# Editing a nanobody against a fish C-type lectin protein

A tryptophan sits in a loop of the target, a C-type lectin domain-containing protein from Perciformes. Nearby, a phenylalanine on a strand and a tyrosine on a helix complete an aromatic patch.

Target: MKGLYHNQTLKTNQLENEKDHLKAANNNLTRERDELQKLVNETTCCPNRWTQFGNSCYFISSVKENWSVSNTLCQSYDAQLVIISSKEEQEFITSFKRRTWIGLTDGEREGVWKWVDGTAPNETYWRSSQPDNMLNEDCVESSTVYNMGNWNDFRCNANVYFTCEKVLT

Starting nanobody: QVQLQESGGGLVQPGGSLRLSCAASGTDSGFDLAGWYRQAPGKERELVASIGIFGRTYYAESVEGRFTISRDNVKNTLYLQMNSLKPEDTAMYYCRDFFTESWGQGTQVTVSS

Predicted structure:
């Protein structure tokens, strides 16, 4: 009886050690795969299902979130809320036909607009009579209209689709 | 078309644990940009966790430190490990692929003393 019980205990310990080893190996492989995927995505082309335009990759969300969460989600994808720096880029973003957050805010200092990378906007595409600074509207959305002037300052806690941009290197 | 099927909900006592699963079908892509939402009765859906291509995660403040999002590349499955459950976690839970427009049926989580 004791010899049989001892053999069962040894086998149980062996299986637990094998389980722990496999779990550790699986965790290491997952980390390595994620690191390799990151290198592939950063070097030559856009991630799967992202859209390339010029030297950047773009993702238009299928969900609506407030501006702050949207920016954080873009960062978790190794991107940022879109920065619009040219007429061609403005036209491209508008072509999605989706009301979307862009990476422009004056939340640090009212009336001082800054992109999420800390730079000041150069070319702007405000809708007529915008920004109007009503009701602490510190965040900027791009609307669904075709024309070049479709930016609107809006309340940052509203849930809007968002657009992430990743610059290719 | 991507189709999502949530499972793993149930009734649990406060302080308990559940592991939710979400199976994706109709795609080879898996869960590159994905998350879990919840909706309590009479409330809007809220994002509780997301995970990006490189494994970076986001958690709502109300669940940080208690919930863990993960995925299994072999099974094409998204997970939400929920620990230290509270009555306020009672909700219908939904997974979402951030590229598609559809929601699944969800899985009910009920935390009651």
């Amino acid at each position: 009886m004791k010899g049989l019980y001892h053999n069962q205990t040894l086998k149980t310990n062996q299986l637990e050690n094998e389980k722990d080893h496999l779990k550790a190996a699986n965790n290491n492989l997952t980390r390595e795969r994620d690191e390799l995927q990151k290198l592939v995505n950063e070097t030559t082309c856009c991630p799967n299902r992202w859209t390339q335009f010029g030297n950047s990759c773009y993702f238009i969300s299928s969900v609506k979130e407030n501006w702050s969460v949207s920016n954080t989600l873009c960062q978790s994808y190794d991107a940022q809320l879109v920065i619009i720096s040219s007429k061609e880029e403005q036209e491209f973003i508008t072509s999605f036909k989706r009301r979307t957050w862009i990476g422009l805010t004056d939340g640090e200092r009212e009336g001082v607009w800054k992109w999420v990378d800390g730079t000041a906007p150069n070319e702007t595409y405000w809708r007529s009579s915008q920004p109007d600074n009503m009701l602490n509207e510190d965040c900027v959305e791009s609307s669904t209209v075709y024309n070049m002037g479709n930016w609107n300052d809006f309340r940052c806690n509203a849930n809007v689709y968002f657009t992430c941009e990743k610059v290719l290197t | 078309q991507v189709q999502l099927q949530e499972s793993g909900g149930g009734l649990v006592q406060p302080g308990g644990s559940l592991r939710l699963s979400c199976a994706a079908s109709g795609t080879d892509s898996g869960f590159d940009l994905a998350g879990w939402y919840r909706q309590a009765p009479g409330k809007e859906r809220e994002l509780v966790a997301s995970i990006g291509i490189f494994g970076r995660t986001y958690y709502a403040e109300s669940v940080e430190g208690r919930f863990t999002i993960s995925r299994d590349n072999v099974k094409n499955t998204l997970y939400l490990q929920m620990n230290s459950l509270k009555p306020e976690d009672t909700a219908m839970y939904y997974c979402r692929d951030f590229f598609t427009e559809s929601w699944g049926q969800g899985t009910q989580v009920t935390v009651s003393s």

All structures and binding outcomes here are computed, not measured. Numbering runs sequentially along each chain, without an antibody scheme. Every edit is to the binder, and each mutant is compared with the working design, the best so far.

## L33V

Binder L33, in CDR1, rests against the target's aromatic W50, F59 and Y77. How would binding shift with valine here?

Prediction: It would likely weaken sharply.

No reliable pose emerges. Valine is shorter and branches nearer the backbone, so it may not reach the rings.

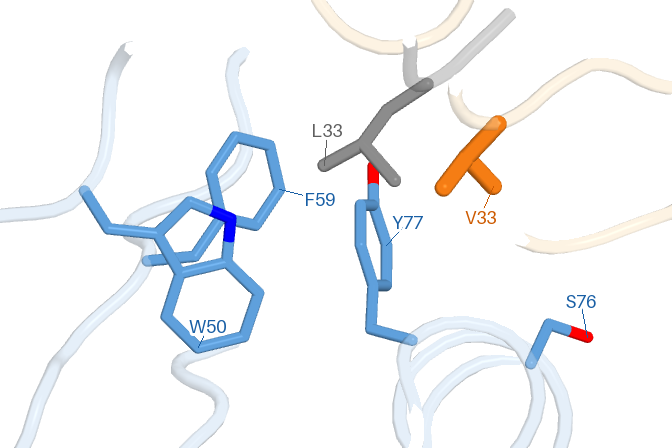
L33V beside target W50, F59 and Y77, with the old side chain gray, the new one orange and target residues blue. The close-ups each come from a single predicted structure, whose polar contacts are dashed; the text counts only contacts that most of the models share.

## Y58Q

In CDR2, Y58 lies along the target helix bearing V69, T72 and L73. Is glutamine an upgrade?

Prediction: No, a major downgrade.

The complex cannot be modelled confidently. A flexible, polar amide probably covers this largely nonpolar surface poorly.

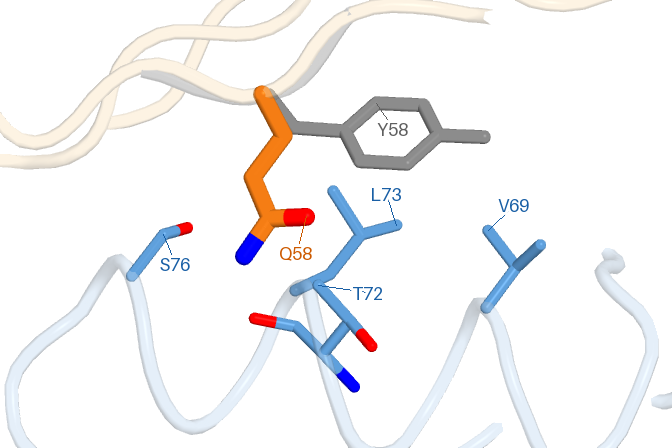
Y58Q with target V69, T72 and L73.

## F99L

F99, in CDR3, nestles against target R49, W50 and F59. What's the binding verdict on leucine?

Prediction: Unfavorable, with much weaker binding.

The pose is uncertain. Leucine is hydrophobic too, but may lack the flat face that suits an arginine and two rings.

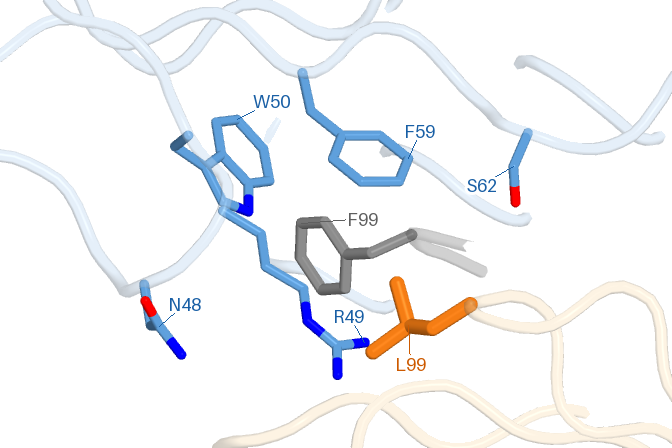
F99L with target R49, W50 and F59.

## L33D and T100L

L33 touches the aromatic patch, while CDR3's T100 hydrogen-bonds through its backbone to target S62. Would these edits make the complex more or less stable?

Prediction: Much less stable.

No dependable pose appears. Burying aspartate's charge among rings is a plausible cost, though this mutant cannot separate the two edits.

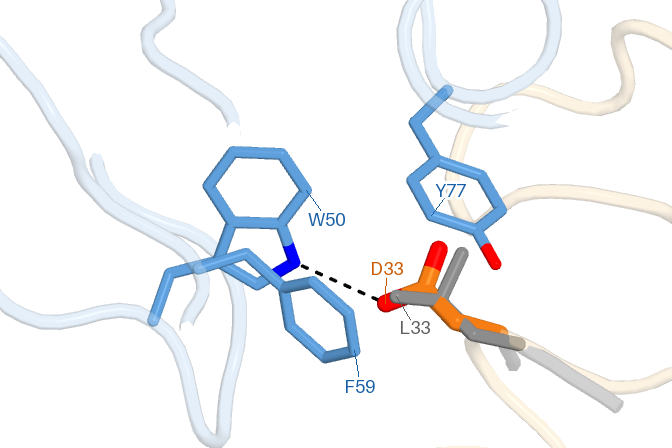
L33D with target W50, F59 and Y77.

## F99W

Here a larger, double ring replaces the phenylalanine that meets target R49, W50 and F59. How well does the binder bind afterward?

Prediction: Probably far less well.

There is no convincing pose. With leucine also faring badly, the position seems to need a particular size and shape.

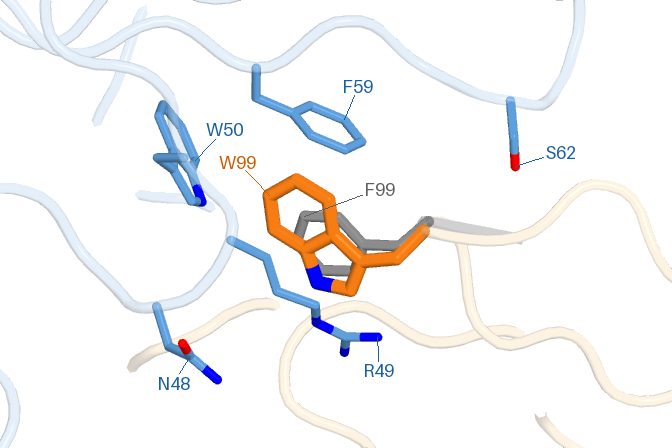
F99W with target R49, W50 and F59.

## G52A

G52, in CDR2, only grazes target S76 and Y77. How would binding shift with an added methyl group?

Prediction: It would probably strengthen.

A52 packs against target Y77, likely filling a small gap. Binder F54 trades target D78 for V40, while binder S29 loses its hydrogen bond to target N48 and binder F98 leaves Y77. G52A joins the working design.

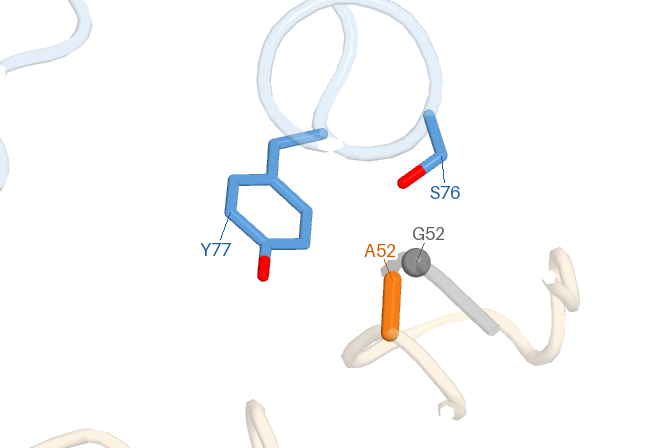
G52A with target S76 and Y77.

## R56M

CDR2's R56 now hydrogen-bonds to target Q37 and leans on S76. Is methionine an upgrade?

Prediction: No, a downgrade.

M56 keeps the S76 contact but loses the hydrogen bond, suggesting that arginine's polar tip matters. R56 stays.

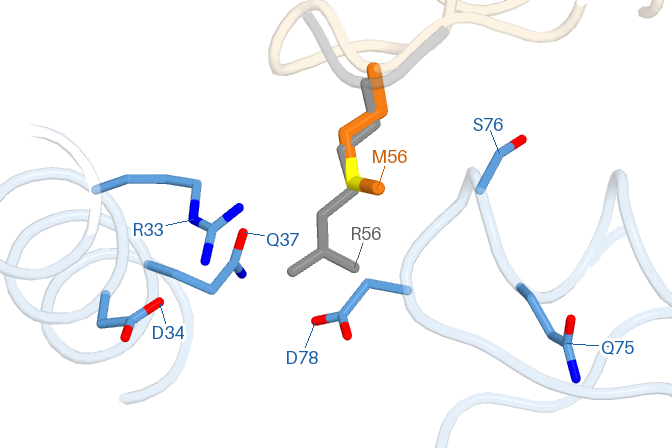
R56M with target Q37, S76 and D78.

## S50D, A52G and D97L

Binder S50 brushes target L73, A52 packs against Y77, and CDR3's D97 forms a salt bridge with target R49. What's the verdict on changing all three?

Prediction: Unfavorable, with far weaker binding.

No pose is trustworthy. The mutant puts a charge near a leucine, removes a helpful methyl and gives up an ion pair. Any of these could contribute.

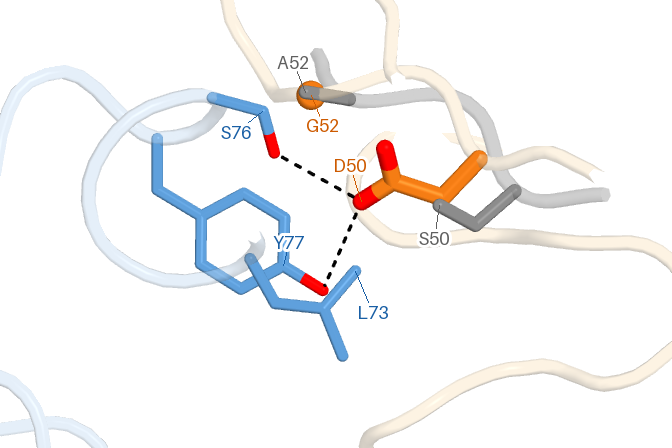
S50D and A52G with target L73, S76 and Y77.

## R96H and F99S

CDR3's R96 hydrogen-bonds to target S62, and F99 sits against R49, W50 and F59. Would the edited complex be more or less stable?

Prediction: Considerably less stable.

The binder shifts. H96 touches target V63, and S99 hydrogen-bonds to target Y77 and R49, but binder L33 loses target F59 and A52 loses Y77. The new bonds apparently cannot repay the lost interactions.

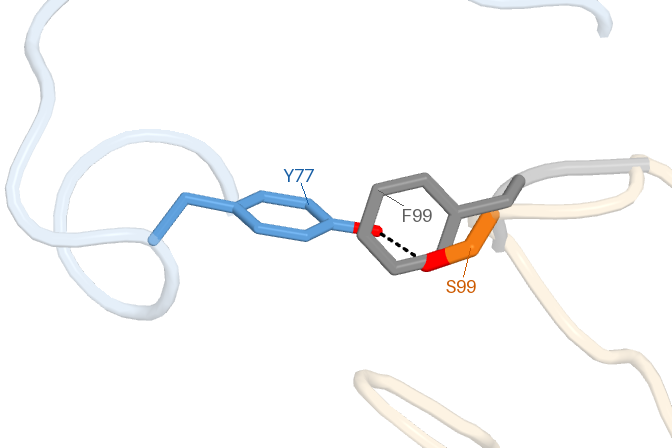
F99S with target Y77.

## D32L, R56F and F99Y

CDR1's D32 skims target N48 and R49, R56 bonds to Q37, and F99 meets R49, W50 and F59. After these edits, how well does the binder bind?

Prediction: Probably much less well.

The pose is unresolved. Two charges disappear and a hydroxyl enters a seemingly tight spot, so the cause is unclear.

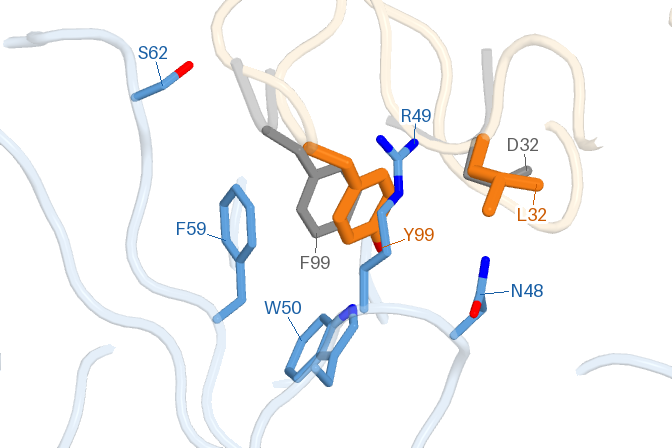
F99Y and D32L with target N48, R49, W50 and F59.

## T100L

T100 holds target S62 through a backbone hydrogen bond. How would binding shift with leucine as the only edit?

Prediction: It would probably not shift.

L100 makes the same bond, which needs no particular side chain. This points to L33D as the likelier problem in the earlier pair. The working design keeps T100.

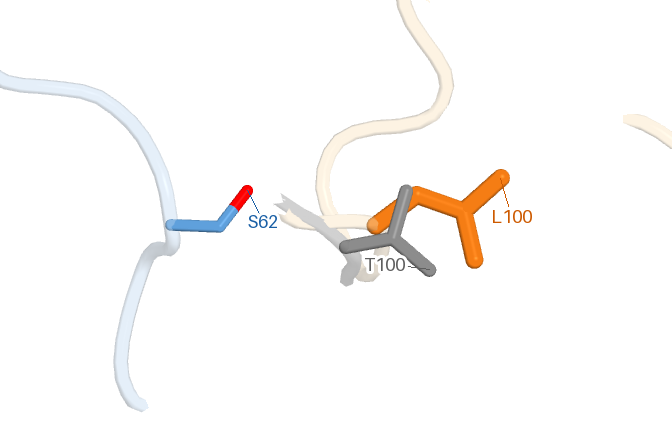
T100L with target S62.

## G30L and T57A

CDR1's G30 hardly reaches target R49, and CDR2's T57 has no lasting target contact. Is this pair an upgrade?

Prediction: Yes, an upgrade.

Neither new residue adds contacts, though binder R56 gains a backbone-to-backbone hydrogen bond with target S76. The loops may settle differently, but the contacts don't reveal which edit helps. Both are carried forward.

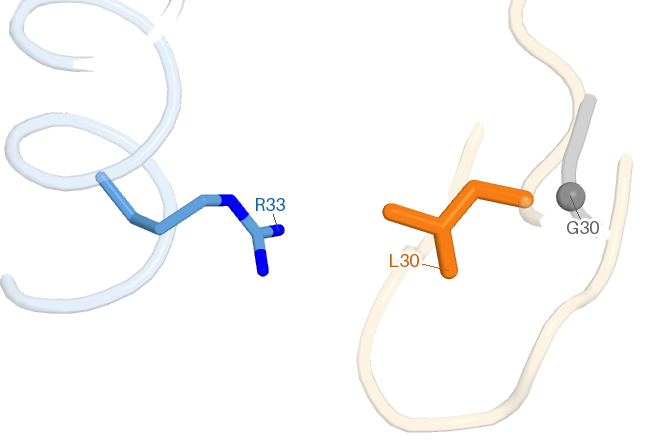
G30L with target R33.

## L30K, R56I and D97Q

L30 grazes target R49. R56 now hydrogen-bonds to the backbone of target Q75 and S76 and forms a salt bridge with D78, while D97 pairs with R49. What's the binding verdict?

Prediction: Unfavorable, with weaker binding.

K30 remains peripheral, I56 merely rests on S76, and Q97 just brushes target S62. Binder D28 picks up R49, but L33 and F99 lose aromatic contacts. Removing both original salt bridges probably contributes.

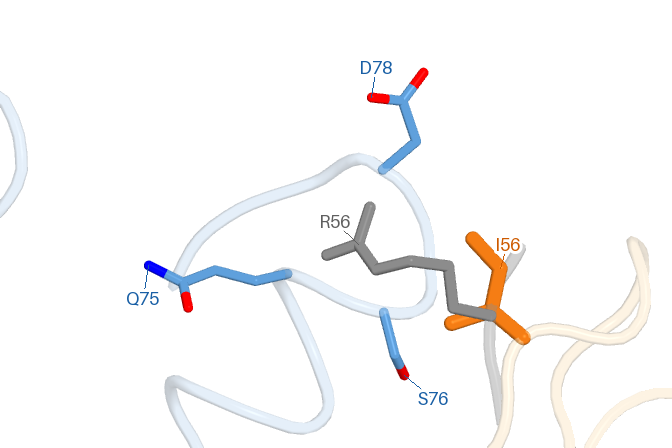
R56I with target Q75, S76 and D78.

## L30E, F54W and Y58L

L30 sits at the edge of target R49, CDR2's F54 scarcely touches D78, and Y58 covers T72 and L73. Would the edited complex be more or less stable?

Prediction: More stable.

The pose shifts. W54 packs against target K38, P47, W50 and Y77, L58 lies on T72, Q75 and S76, and E30 has no steady partner. Binder L33 trades W50 and F59 for L73, and binder D32 hydrogen-bonds to Y77. Tryptophan's broad ring is an appealing explanation, but no mutant isolates it. All three edits are kept.

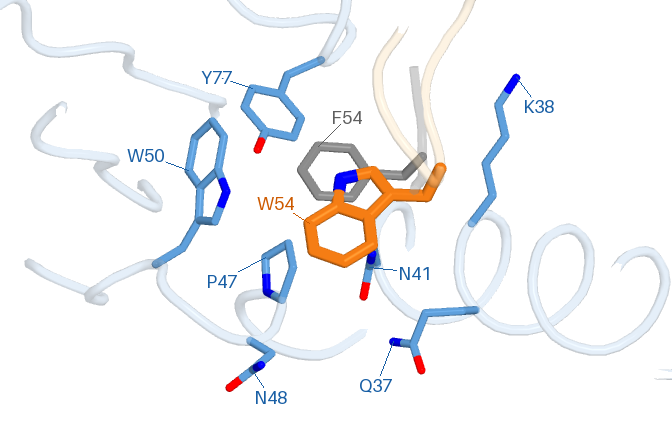
F54W with target K38, P47, W50 and Y77.

## L33I and L58P

L33 now contacts target L73 and Y77, while L58 spans T72, Q75 and S76. After these edits, how well does the binder bind?

Prediction: Probably less well.

The binder moves again. I33 meets target W50, F59 and Y77, P58 retains only S76, and binder D32 swaps its Y77 bond for target N48. Proline's short reach and rigid backbone may be responsible, or isoleucine's branching. Neither edit is kept.

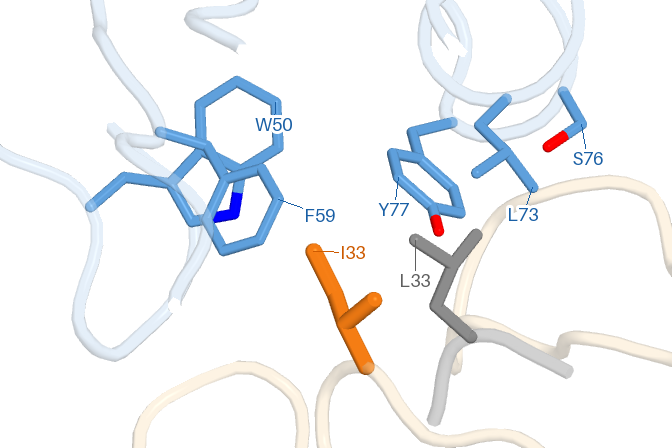
L33I with target W50, F59, L73 and Y77.

## The final design

The best design carries G30E, G52A, F54W, T57A and Y58L. It has a confidently modelled interface and is predicted to bind far better than the start.

Final nanobody: QVQLQESGGGLVQPGGSLRLSCAASGTDSEFDLAGWYRQAPGKERELVASIAIWGRALYAESVEGRFTISRDNVKNTLYLQMNSLKPEDTAMYYCRDFFTESWGQGTQVTVSS

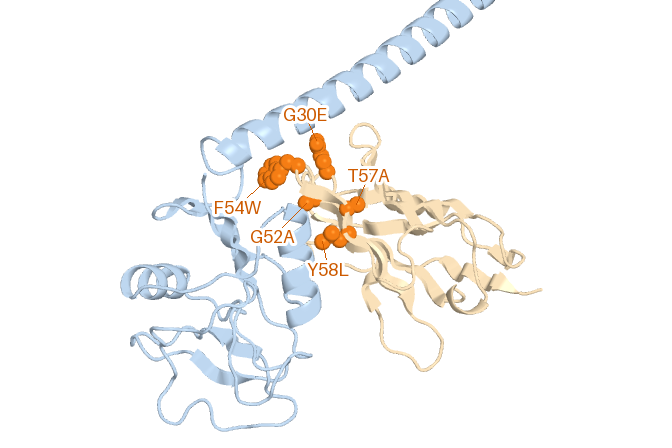
The final complex, with the target pale blue, the binder pale orange and side chains that differ from the start as orange spheres.

## What this target wants

The predictions favor close nonpolar packing around target W50, F59 and Y77. On the binder, that means leucine at 33, phenylalanine at 99 and a small alanine at 52. The best combination adds tryptophan at 54 and leucine at 58, where tyrosine also serves.

Polar partners surround this core. Arginine is favored at binder 56, which pairs with target D78 in the final model. There, binder D32 also pairs with target R49, and binder R96 with target E65. Positions 30 and 100 appear more forgiving.

The predictions argue against shortening or charging L33, replacing F99, putting glutamine at 58, or trading R56 for a hydrophobic side chain. Proline at 58 and the loss of D97 also look risky, though both appear only alongside other edits.